# A minibinder interface on a Bet v I-like protein

The target was a Bet v I/Major latex protein domain-containing protein from the fungal group leotiomyceta, possibly a single domain of it. Its site combined a helical surface rich in glycine and alanine with nearby loops and strands.

Target sequence: MAQDHLEEYVCVTREINAPIAGVWGMIAGFGAEKAWYPGCLSLSVEGFDIGSIRTFEYEYPEGEHKGERYTFSEEMTEVDAANHSMTFRVRRPDYPDVIAYGTTVLDSLGPNKMQFRWLANGSPLPDAYMANLRKDLAFRFNQLIDVIAAVVESK

Starting minibinder, 66 residues: MFTEEQKELIREVIEKGKEAGAIVDNPEMVAGNLENSGKSQEVKDLFRENKEEFLEVVEEIIKSFS

The two are predicted to dock like this:
């Protein structure tokens, strides 16, 4: 490849009324996603730490794509536990040439409040595809954060 | 078989997380967090040496909190 150009797909920013350690403990707990991750029909984890891969069988639990299924994987490419950030390379078998990353960054706003940012970036794509991807990712990231917030705020 | 010293180390790390606000009611989530983002390389190595025993120890520790 002569040059990598990555475009921002989405950046979702939310606040959660819980300690940052509670949110981090949940999202960095690889292997337990079937217990909380909406739409996760099955999960496998291969390897450890940087380079480990989570493979999801996923079904949209609601929204305009409800009931649609696909497989995707997330490879951990970066983790900074001290600063509560993680980056994953996202792959779908049906889009093998697309480069895509997801990054979660958590910041403390106090002992019982934190900020959750979920960023996605990747390959430039045709405009029609990009519009659908951005909408789907925004819906999905917000749904995931809603579930995370519901779990950690109920503690 | 993990030694009592090794089990105590796992407990100490889990207790520090609990004091900081981490959720400690799902053994798989706790174990995954310790392996993927934990600060203790020794605890990570124990997980990698025997995942099944590690999960049993984590479950015992979590049960002891109630």
């Amino acid at each position: 490849m002569a040059q990598d150009h990555l475009e921002e797909y989405v950046c979702v920013t939310r606040e959660i009324n819980a300690p940052i350690a509670g949110v981090w403990g949940m999202i960095a707990g690889f292997g337990a996603e079937k217990a909380w991750y909406p739409g996760c029909l099955s999960l496998s984890v291969e390897g450890f730490d940087i380079g480990s891969i989570r493979t999801f069988e996923y079904e949209y639990p609601e929204g305009e794509h409800k009931g649609e299924r696909y497989t995707f994987s997330e490879e951990m490419t970066e983790v900074d536990a001290a600063n509560h950030s993680m980056t994953f390379r996202v792959r779908r078998p049906d889009y093998p040439d697309v480069i895509a990353y997801g990054t979660t960054v958590l910041d403390s706003l106090g002992p019982n409040k934190m900020q959750f940012r979920w960023l996605a970036n990747g390959s430039p794509l045709p405009d029609a595809y990009m519009a659908n991807l951005r909408k789907d990712l925004a819906f999905r990231f917000n749904q995931l954060i809603d579930v995370i917030a519901a779990v950690v705020e109920s503690k | 078989m993990f030694t009592e010293e090794q089990k105590e180390l796992i407990r100490e790390v889990i207790e520090k997380g609990k004091e900081a606000g981490a959720i400690v009611d799902n053994p798989e989530m706790v174990a995954g967090n310790l392996e993927n983002s934990g600060k203790s390389q020794e605890v990570k190595d124990l997980f990698r040496e025997n995942k099944e025993e590690f999960l049993e120890v984590v479950e015992e520790i979590i049960k002891s909190f109630s």

All structures and binding effects here were predicted by computation, and none was measured. Each step mutated the parent sequence, meaning the best binder design up to that point.

## Helix 2 and the stretch before it

With leucine in place of Gly32 and phenylalanine in place of Asn36, the binder was predicted to rank far below the parent sequence. In helix 2, Gly32 had grazed target Ala28, Gly29 and Phe30, while Asn36 had rested on that phenylalanine. No reliable pose emerged, perhaps because of the added bulk.

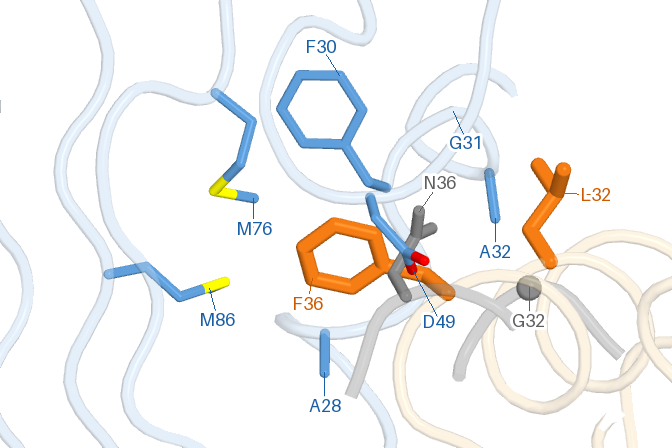
Phenylalanine in place of Asn36 and leucine in place of Gly32 near target Ala28 and Phe30, with old side chains gray, new ones orange and target residues blue. Dashes in these pictures mark polar contacts in a single prediction; the discussion ignores those that don't recur across predictions.

Relative to the parent sequence, glutamate in place of Ile23 and glutamine in place of Met29 made a far poorer predicted binder. Ile23 had lain against target Val152 and Lys155, and Met29 against target Gly25, Met26 and Ala32. The variant could not be placed confidently, suggesting that polar groups suited these largely nonpolar contacts poorly.

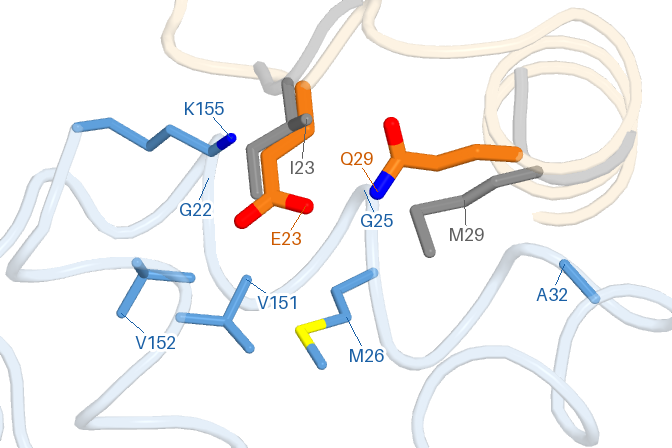
Glutamine in place of Met29 and glutamate in place of Ile23, overlaid on the earlier pose near target Met26 and Val152.

Next came glutamine in place of Ile23 and histidine in place of Gly32. Predicted affinity fell sharply, and the pose was uncertain. Either a weakened nonpolar contact with target Val152 or crowding near target Gly29 could have been responsible.

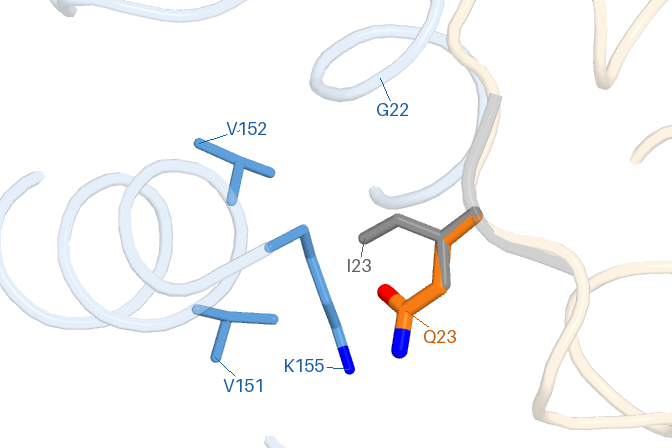
Glutamine in place of Ile23, overlaid on the earlier pose near target Val152 and Lys155.

Phenylalanine in place of Ala20 and glutamine in place of Gly21 left the parent sequence much the better predicted binder. Ala20 had brushed target Pro19 and Ala21, and Gly21 had shared a backbone hydrogen bond with target Gly22. No dependable pose resulted; the turn out of helix 1 may have needed glycine's flexibility.

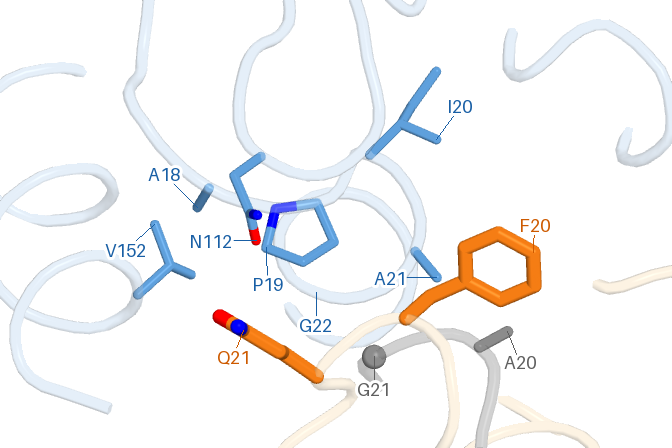
Phenylalanine in place of Ala20 and glutamine in place of Gly21, overlaid on the earlier pose near target Pro19, Ala21 and Gly22.

The prediction for isoleucine in place of both Asp25 and Glu28 put the variant far below the parent sequence. Asp25 had formed a salt bridge with target Lys155, and Glu28 had leaned on target Ala32. Isoleucine cannot pair with a charge, which may explain why the binding arrangement became unclear.

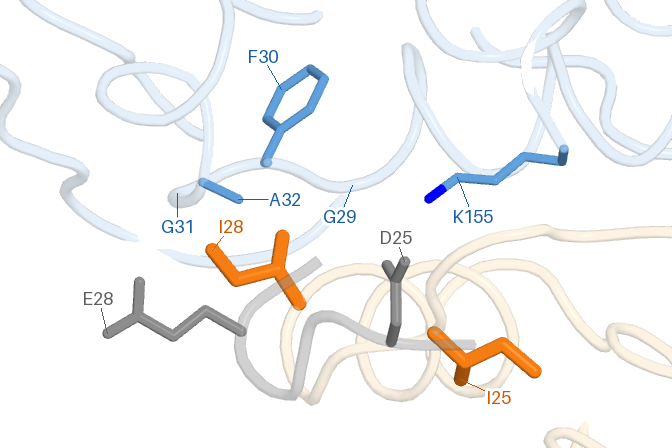
Isoleucine in place of Glu28 and Asp25, overlaid on the earlier pose near target Ala32 and Lys155.

## The helices around target Phe30 and Phe48

In the variant with glutamate in place of Ala20 and isoleucine in place of Asn36, predicted recognition of the target improved, and both mutations were carried forward. Glu20 remained peripheral, whereas Ile36 kept the contact with target Phe30 and reached target Met76. That nonpolar packing plausibly outweighed the loss of binder Asn33's hydrogen bond to the backbone of target Trp24, although neither mutation was tested alone.

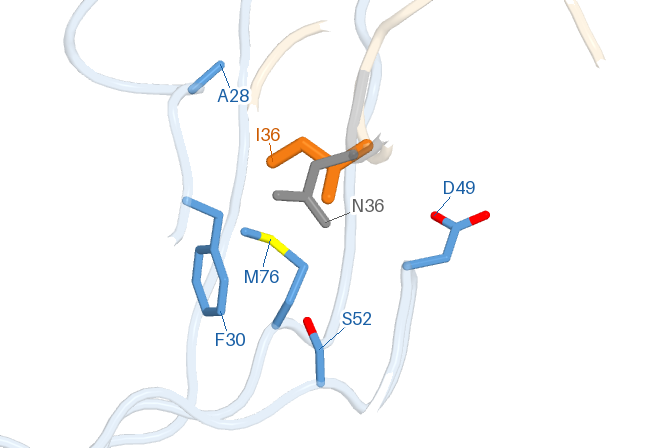
Isoleucine in place of Asn36 near target Phe30 and Met76.

With valine in place of Glu35 and arginine in place of Lys44, the binder was expected to rank above the parent sequence, and both were kept. Glu35 had hydrogen-bonded to the backbone of target Asp49 but had also brought like charges together. Val35 still touched target Phe48, and Arg44 preserved the salt bridge to target Asp49. Relief of repulsion may have compensated for binder Ser37 losing its packing against target Trp24 and binder Arg48 losing its bridge to target Asp49.

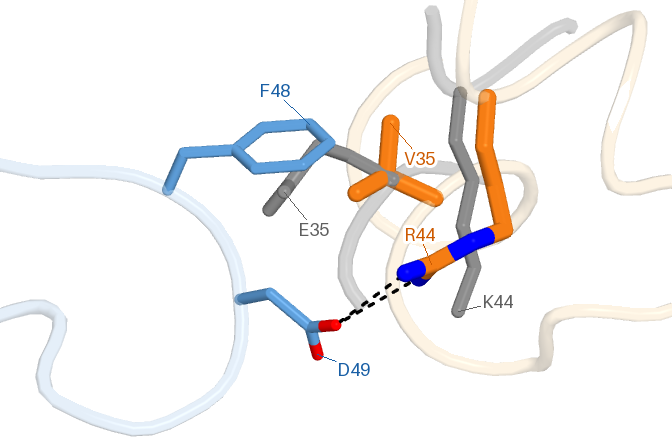
Valine in place of Glu35 and arginine in place of Lys44 near target Phe48 and Asp49.

Compared with this new parent sequence, alanine in place of Glu28 and valine in place of Phe47 gave a much poorer predicted binder. Ala28 and Met29 of the binder settled against target Ala32, which Glu28 had by then only skimmed, and Val47 still met target Phe48. These contacts did not explain the drop, though the missing aromatic ring was a possible cause.

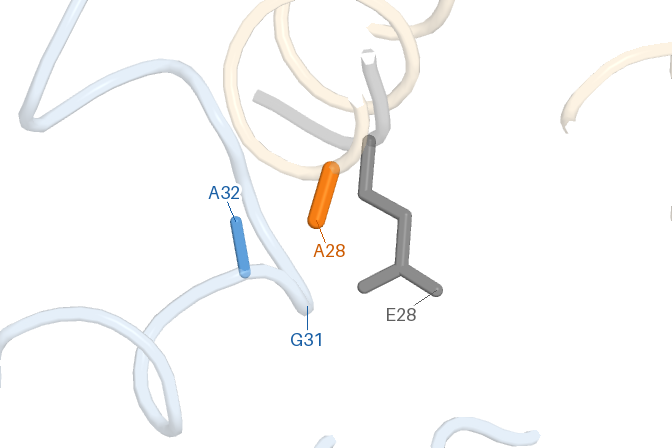
Alanine in place of Glu28 near target Gly31 and Ala32.

## The binder loop and its neighbouring helices

The following step put methionine in place of Gly21 and tyrosine in place of Gly32. Computed affinity worsened greatly. Tyr32 spread over target Gly29 through Ala32 and reached target Val45, while position 21 traded its backbone hydrogen bond with target Gly22 for one with target Lys155. Despite gains elsewhere, binder Ile23 and Asp25 lost their hold on that lysine, and binder Asn33 came off target Ala28. The new contacts apparently displaced more useful ones.

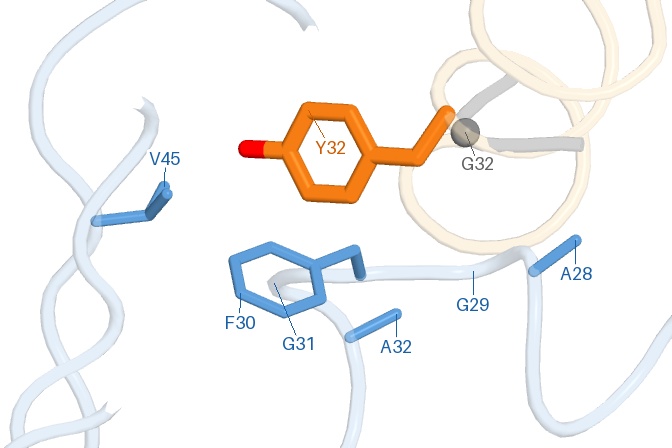
Tyrosine in place of Gly32 near target Gly29, Phe30 and Val45.

Against a variant with asparagine in place of Glu20 and alanine in place of Asp25, the parent sequence remained by far the stronger predicted binder. Position 20 stayed marginal, but Ala25 could not form the salt bridge to target Lys155. That was the likelier cost, even though binder Arg44 gained contact with target Phe48.

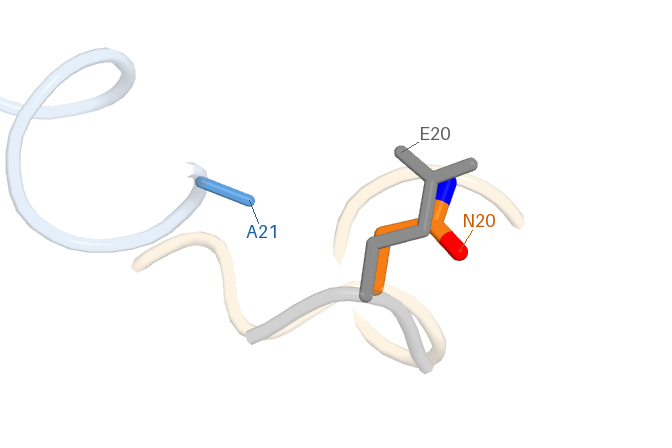
Asparagine in place of Glu20 near target Ala21.

Modelling isoleucine in place of Ala22 and serine in place of Ile36 placed the binder far beneath the parent sequence. Ala22 had lightly touched target Ala21 and Gly22, while Ile36 by then nestled against target Ala28, Met76 and Val79. There was no trustworthy pose, possibly because small, polar serine could not cover that hydrophobic patch.

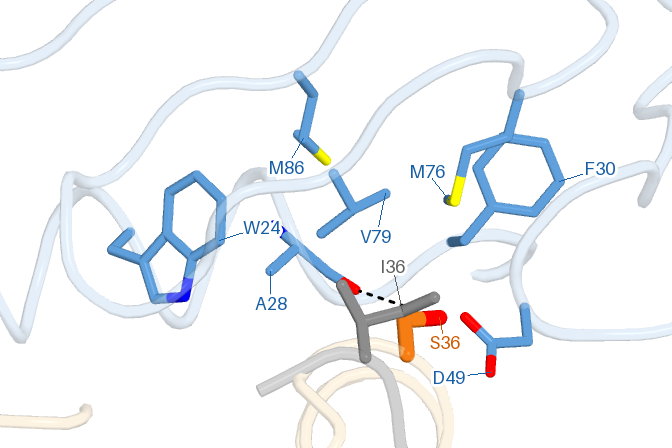
Serine in place of Ile36 near target Ala28, Met76 and Val79.

With tyrosine in place of Asn33 and asparagine in place of Arg44, modelled recognition was far poorer than in the parent sequence. Asn33 had fitted against target Gly25 and Ala28, with a backbone hydrogen bond to the latter, and Arg44 had paired with target Asp49. The pose was unresolved, leaving both crowding and the missing charge as candidate causes.

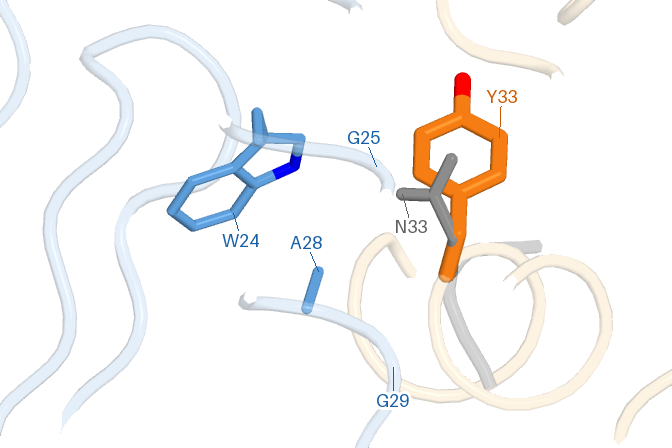
Tyrosine in place of Asn33 near target Gly25 and Ala28.

## The rim around target Ala21 and Asp49

With glutamate in place of Ala22 and tyrosine in place of Arg48, the binder was predicted to outrank the parent sequence, and both mutations were retained. Glu22 rested on target Ala21, which alanine had scarcely reached. Tyr48 kept arginine's contact with target Phe48 and added a hydrogen bond to target Asp49, a natural pairing for a ring bearing a hydroxyl. Either mutation could have helped. Meanwhile, binder Gly21 lost its bond to target Gly22, and binder Val35 no longer lay against target Phe48.

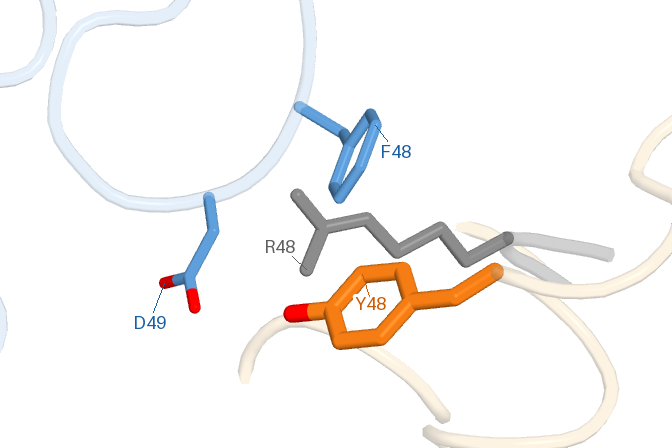
Tyrosine in place of Arg48 near target Phe48 and Asp49.

Relative to that parent sequence, valine in place of both Glu20 and Asn26 made a poorer predicted binder. Glancing contacts became closer packing, Val20 on target Ala21 and Val26 on target Ala35. However, binder Asn33 lost its backbone hydrogen bond with target Ala28, which may have mattered more.

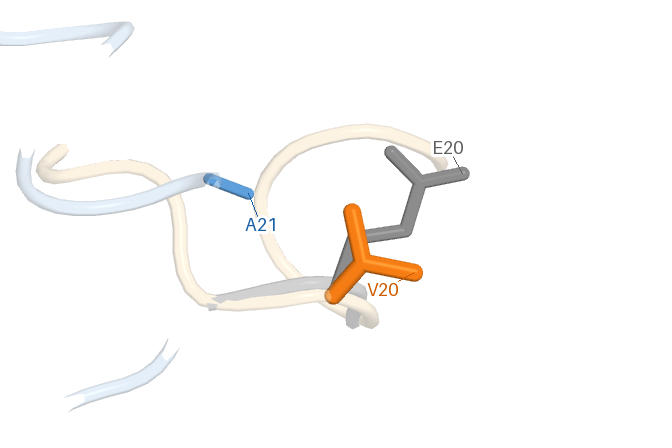
Valine in place of Glu20 near target Ala21.

## The face of helix 2 and its flanks

Another step introduced arginine in place of Ile36 and phenylalanine in place of Ser37. Expected affinity dropped steeply. Arg36 met target Trp24 and Ala28 but not target Met76 or Val79. Phe37 touched target Asp49 and Val79, giving up serine's hydrogen bond to target Trp24. The binder shifted and its Phe47 left target Phe48, suggesting that the larger pair did not fit.

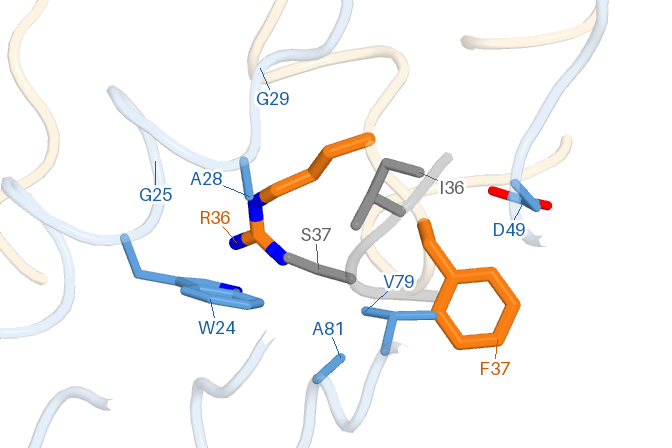
Arginine in place of Ile36 and phenylalanine in place of Ser37 near target Trp24, Ala28 and Val79.

Aspartate in place of Gly21 and lysine in place of Phe47 left the parent sequence far ahead in predicted binding. Asp21 pressed on target Pro19, which glycine had only brushed, but Lys47 found no lasting partner. Losing the aromatic contact with target Phe48 was a plausible cause, as was losing the loop glycine.

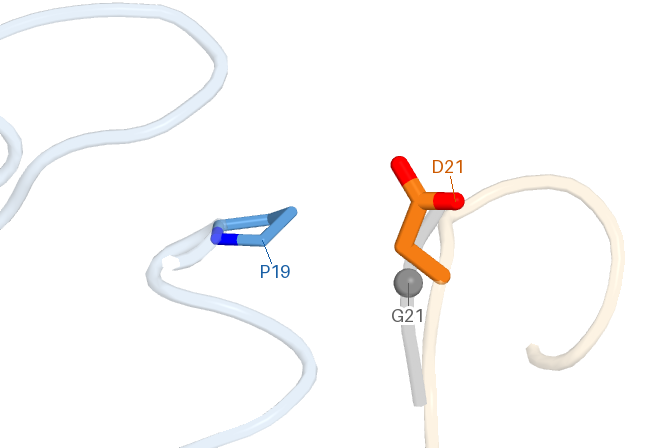
Aspartate in place of Gly21 near target Pro19.

The calculation for glutamine in place of Met29 and serine in place of Ile36 set the variant far below the parent sequence. Gln29 kept methionine's contact with target Met26, hydrogen-bonded to its backbone and touched target Ala32. Ser36 bonded to the backbone of target Ala28 but lacked isoleucine's packing, and binder Asn33 and Tyr48 lost their hydrogen bonds. The new polar contacts seemingly could not replace buried nonpolar surface.

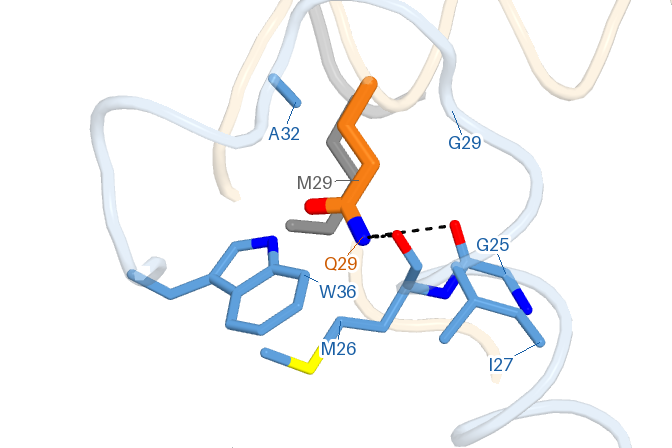
Glutamine in place of Met29 near target Met26 and Ala32.

## The interface as a whole

The best design carried Glu20, Glu22, Val35, Ile36, Arg44 and Tyr48. It was predicted to bind far better than the start, and its interface was modelled with confidence.

Final sequence: MFTEEQKELIREVIEKGKEEGEIVDNPEMVAGNLVISGKSQEVRDLFYENKEEFLEVVEEIIKSFS

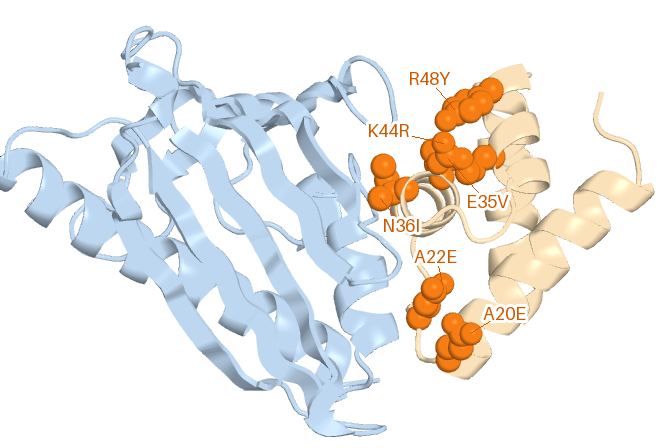
The whole final complex, with the target pale blue, the binder pale orange and side chains that differ from the start as orange spheres.

Because mutations came in pairs, preferences at single positions remained inferences. The predictions favored hydrophobic side chains at binder Ile23 against target Val152, binder Met29 against target Met26, and binder Ile36 against target Ala28, Met76 and Val79. In helix 3 they favored the aromatic Phe47 and Tyr48 beside target Phe48. They also favored complementary charges, with binder Asp25 facing target Lys155, binder Arg44 facing target Asp49, and a neutral residue at binder position 35. Compact polar residues suited binder Asn33 and Ser37, next to target Ala28 and Trp24 respectively.

The predictions argued against replacing binder Gly21 or Gly32, putting large rings at positions 33 or 37, making the hydrophobic positions polar, or adding contacts at the expense of the salt bridges from binder positions 25 and 44.